# Mutating an antibody Fv against a YraN family protein

The target is a YraN family protein from Bacteroidota: MDYRLYEKHAAAYLRNNHCEVLAENYRRSRTQIDVVARKNGVLIVAEVKYRKHGGLPEGLISHGQKERIHREIGPLMVKYHCNEWQLLLFFYRAKSFVPEIIDLEC

The starting Fv, with heavy (HC) and light (LC) chains each numbered sequentially: VH: QVQLVQSGAEVKKPGESVKVSCKASGYTFTRVGMHWVRQAPGQGLEWMGWIYSGDGTTQYNEKFKGRVTITADKSTSTAYMELSSLRSEDTAVYYCARLAGSGSYWGQGTTVTVSS VL: DIQMTQSPSSLSASVGDRVTITCKASQNINSYLAWYQQKPGKAPKLLISSANTRQSGVPSRFSGSGSGTDFTLTISSLQPEDFATYFCQQDYKFPFTFGQGTKVEIK

All structures and binding outcomes here are computed, not measured.

## Design 1

With HC Ser102 to Trp plus LC Tyr32 to Val, Ser50 to Phe and Asp91 to Ser, predicted recognition of the target is poorer. HC Ser102's hydrogen bonds to target Glu84 disappear, as do LC Tyr32's to target Glu20 and Arg38. Added packing apparently cannot replace them on this charged surface.

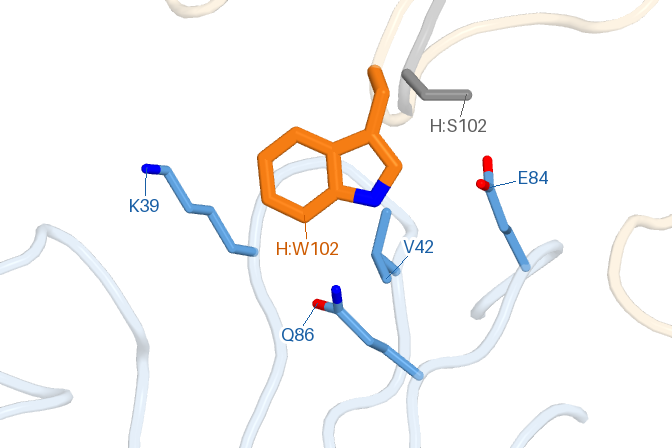
HC Ser102 to Trp near target Glu84, with the old side chain gray, the new orange and target residues blue. Dashes in these pictures mark polar contacts in a single prediction; the discussion ignores those that don't recur across predictions.

## Design 2

Carrying HC Arg31 to Ile and Tyr52 to Val, the modeled complex appears far less stable than the incumbent, still the starting Fv. Isoleucine forfeits the salt bridge to target Asp103. Valine still touches target Gly74 and Met77 but lacks tyrosine's reach to Ile73 and Trp85.

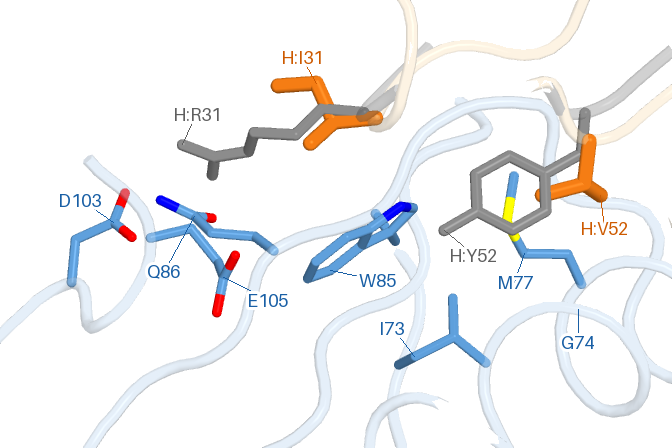
HC Arg31 to Ile and Tyr52 to Val near target Met77, Trp85 and Asp103.

## Design 3

HC Arg31 to Ile with Gly33 to Arg is predicted to weaken binding greatly. The salt bridge goes again. The new arginine lies against target Met77 and Asn83 while HC Trp50 loses both, which suggests crowding.

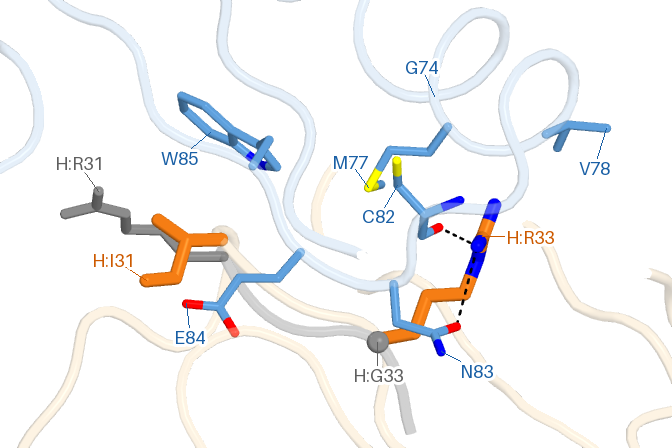
HC Arg31 to Ile and Gly33 to Arg near target Met77, Asn83 and Trp85.

## Design 4

In the LC Lys93 to Arg and Phe94 to Tyr variant, predicted recognition is poorer. Both positions keep their contact with target His81, and tyrosine adds target Val78, so the contacts don't explain the drop.

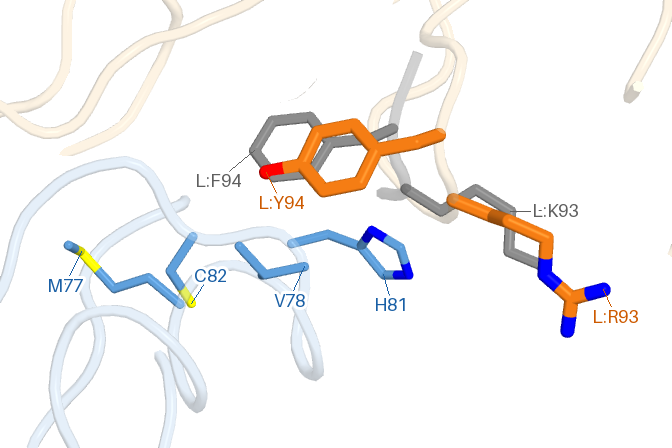
LC Lys93 to Arg and Phe94 to Tyr near target Val78 and His81.

## Design 5

With HC Val32 to Ala and Tyr52 to Gly, the modeled complex looks much less stable. Alanine still meets target Glu84, but glycine gives up all the ring's contacts with target Ile73, Gly74, Met77 and Trp85. Uncovering that largely hydrophobic patch is the likelier cost.

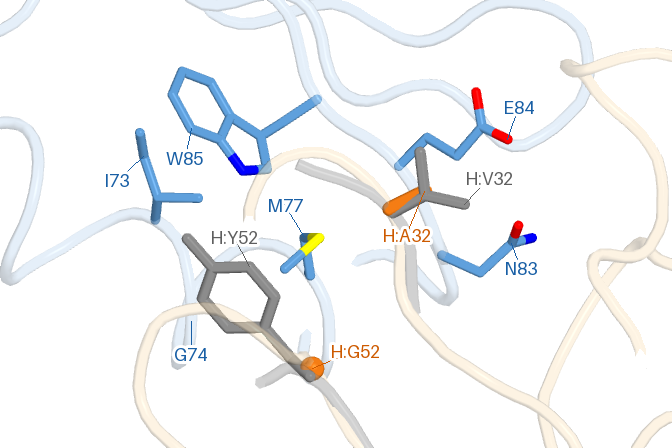
HC Val32 to Ala and Tyr52 to Gly near target Met77, Glu84 and Trp85.

## Design 6

HC Asp55 to Trp, Leu99 to Asn and Ser102 to Val, with LC Tyr92 to His, are predicted to weaken binding sharply. The last three positions previously hydrogen-bonded to target Asn83, Glu84 and Arg38, respectively. The variant cannot be placed reliably on the target, leaving no new contacts to interpret.

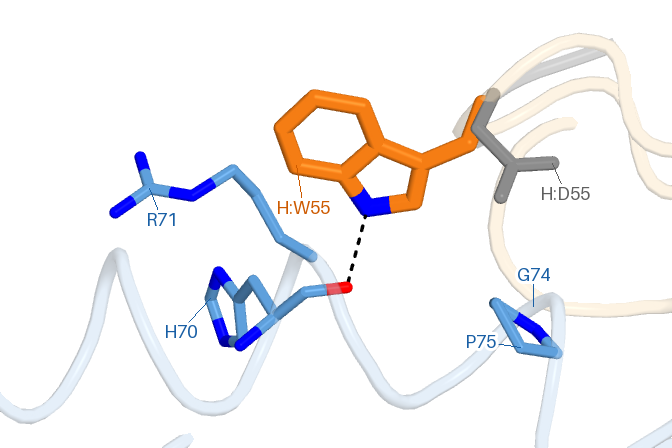
HC Asp55 to Trp with target Gly74 and Pro75.

## Design 7

With LC Asp91 to Asn and Lys93 to Arg, predicted recognition improves, making this the incumbent. Aspartate only grazed the target, whereas the neutral amide hydrogen-bonds to target Asn40, although LC Ser50 loses its own bond there. Arginine rests on target His81 as lysine did, so the amide is the more visible change, but neither is tested alone.

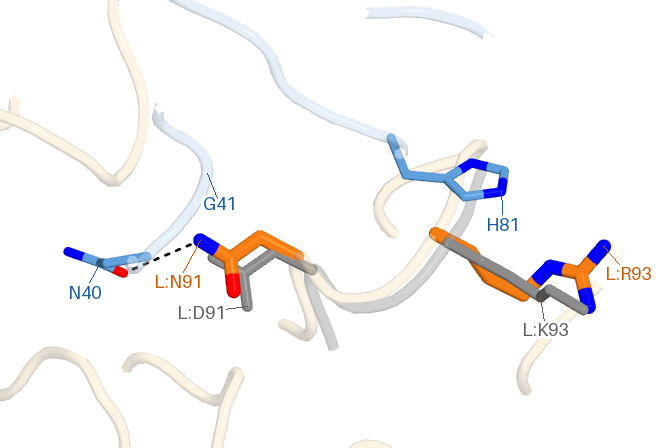
LC Asp91 to Asn and Lys93 to Arg near target Asn40 and His81.

## Design 8

Carrying LC Asn30 to Arg and Tyr32 to Trp, the modeled complex appears about as stable as the incumbent, which stays. Both new side chains lean on target Glu20, and tryptophan spans target Arg38 to Asn40. The broader packing may offset lost hydrogen bonds, including tyrosine's to target Glu20 and Arg38.

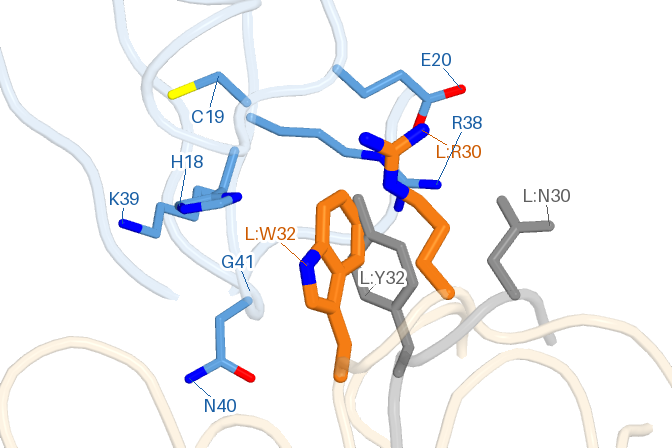
LC Asn30 to Arg and Tyr32 to Trp near target Glu20, Arg38 and Asn40.

## Design 9

HC Gly101 to Ala with LC Phe94 to Ile is predicted to weaken binding. Alanine's backbone bonds to target Glu84, but HC Ser102 loses its bonds there. Isoleucine keeps target His81 yet misses Cys82, which the ring reached. Either loss could matter.

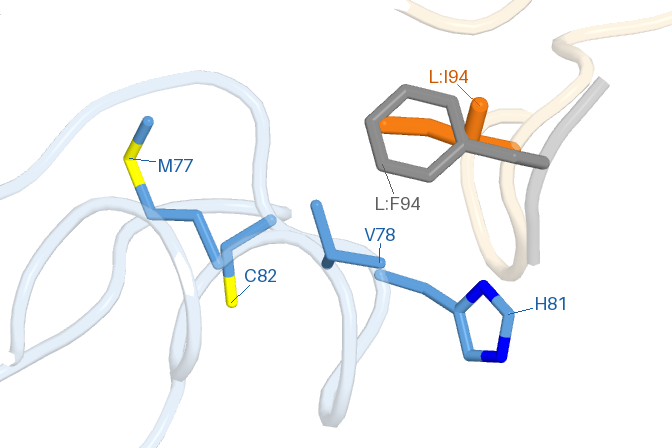
LC Phe94 to Ile near target His81 and Cys82.

## Design 10

In the HC Gln59 to Val and LC Phe96 to Tyr variant, predicted recognition is better, and both mutations carry forward. Tyrosine retains the packing against target His81 and Asn83 and adds a hydrogen bond to the His81 backbone. Valine touches target Val78 as glutamine did, plausibly as a better nonpolar match.

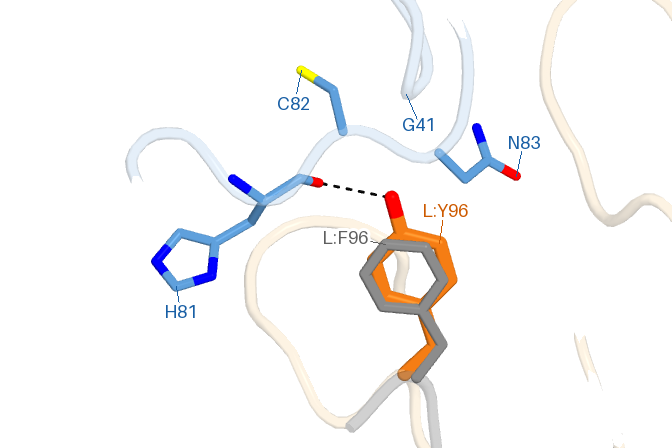
LC Phe96 to Tyr near target His81 and Asn83.

## Design 11

With HC Thr28 to Ile and Val32 to Glu plus LC Ser49 to Trp and Arg93 to Glu, the modeled complex appears less stable than the incumbent. HC Glu32 puts a negative charge beside target Glu84, where valine simply packed. Repulsion may outweigh the gains, including a salt bridge from HC Arg98 to that same target glutamate.

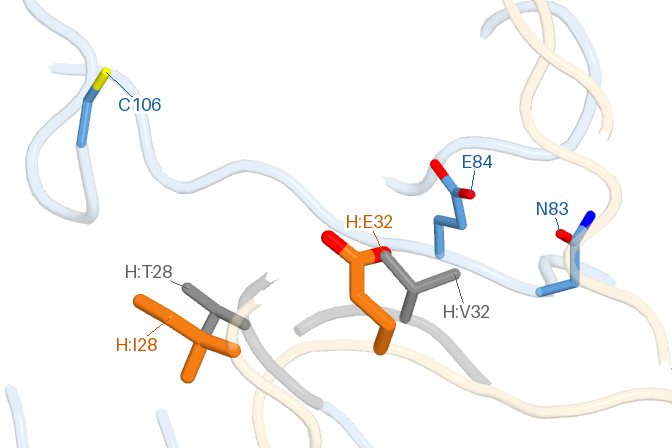
HC Thr28 to Ile and Val32 to Glu with target Asn83 and Glu84.

## Design 12

HC Ser102 to Ala with LC Tyr96 to Leu is expected to weaken binding. Each removes a hydroxyl: alanine loses the hydrogen bonds to target Glu84, while leucine loses target His81 and only brushes Asn83. New bonds from LC Ser50 and Asn91 apparently don't compensate.

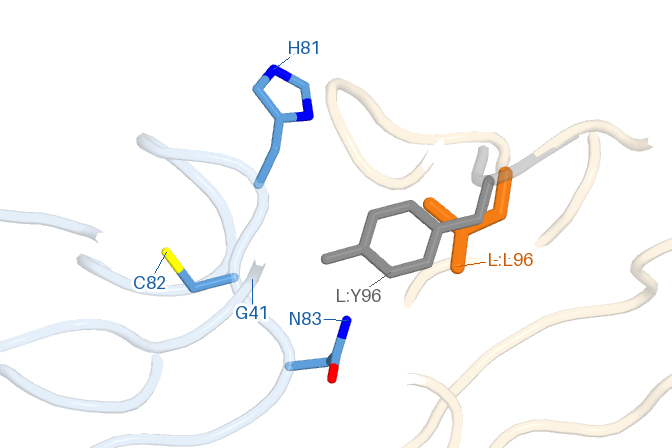
LC Tyr96 to Leu near target His81 and Asn83.

## Design 13

With HC Gly101 to Phe and Ser102 to Val, predicted recognition is poorer. Phenylalanine gains packing against target Asn40 and Val42, but valine makes no lasting contact. Losing serine's hold on target Glu84 is again a plausible cause.

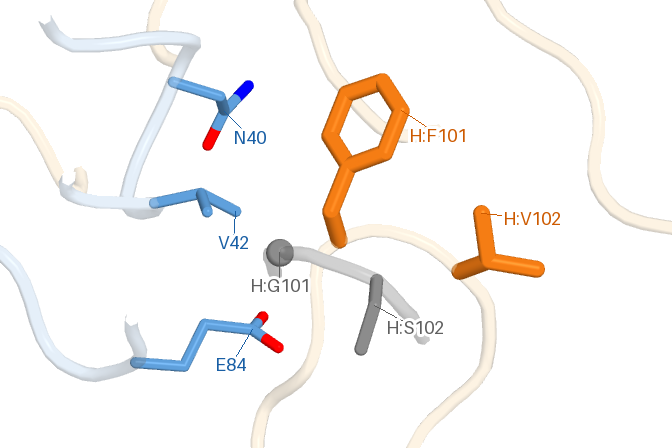
HC Gly101 to Phe and Ser102 to Val near target Asn40, Val42 and Glu84.

## Design 14

Carrying HC Val32 to Ser, Gly33 to Ala and Gly54 to Pro plus LC Ser50 to Trp, the modeled complex appears more stable than the incumbent and replaces it. Alanine keeps the backbone bond to target Asn83 and adds packing there. Tryptophan covers target Lys39 and Asn40, where serine hardly reached. HC Ser32 still touches target Glu84, and proline makes no lasting contact, though it may stiffen its loop. Their contributions can't be separated.

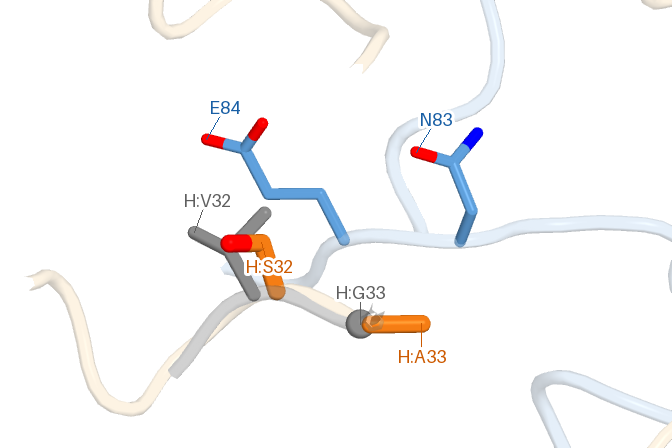
HC Val32 to Ser and Gly33 to Ala near target Asn83 and Glu84.

## Design 15

HC Tyr52 to Ile with LC Tyr32 to Gln, Ser49 to Leu and Trp50 to Ser is predicted to weaken binding greatly. Isoleucine keeps only target Met77, glutamine drops the bonds to target Glu20 and Arg38, and serine surrenders the packing against target Lys39 and Asn40. Leucine's new contact with target Asn40 seems little recompense for three aromatic side chains.

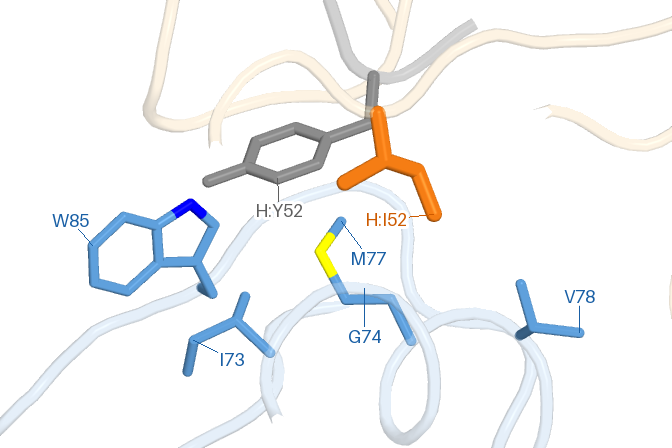
HC Tyr52 to Ile near target Ile73, Met77 and Trp85.

## What the predictions favor

The best overall is design 14, predicted to bind far better than the start. It accumulates HC Ser32, Ala33, Pro54 and Val59 with LC Trp50, Asn91, Arg93 and Tyr96.

Its sequence: VH: QVQLVQSGAEVKKPGESVKVSCKASGYTFTRSAMHWVRQAPGQGLEWMGWIYSPDGTTVYNEKFKGRVTITADKSTSTAYMELSSLRSEDTAVYYCARLAGSGSYWGQGTTVTVSS VL: DIQMTQSPSSLSASVGDRVTITCKASQNINSYLAWYQQKPGKAPKLLISWANTRQSGVPSRFSGSGSGTDFTLTISSLQPEDFATYFCQQNYRFPYTFGQGTKVEIK

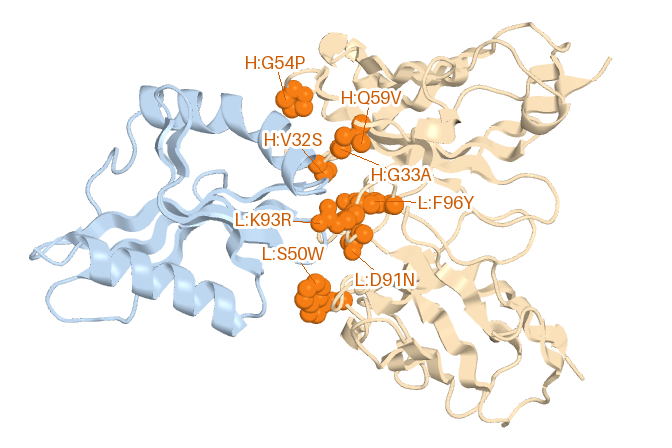
The final complex, with the target pale blue, the binder pale orange and mutated side chains as orange spheres.

Every design changes several residues, so preferences at single positions are inferences. On the heavy chain, the predictions favor Tyr52 against target Ile73, Met77 and Trp85, a positive Arg31 opposite target Asp103, and a small, hydrogen-bonding Ser102 at target Glu84. Small residues suit HC 32 and 33, beside target Glu84 and Asn83.

On the light chain, they favor aromatics at 32 and 50 over target Arg38 to Asn40, with a neutral amide at 91 bonding to target Asn40. LC Phe94 and Tyr96 supply rings and hydrogen bonds along target His81 to Asn83.

They disfavor shrinking HC Tyr52, a long side chain at HC 33, a negative charge at HC 32, and trading the polar contacts of HC Arg31 or Ser102 for hydrophobic side chains.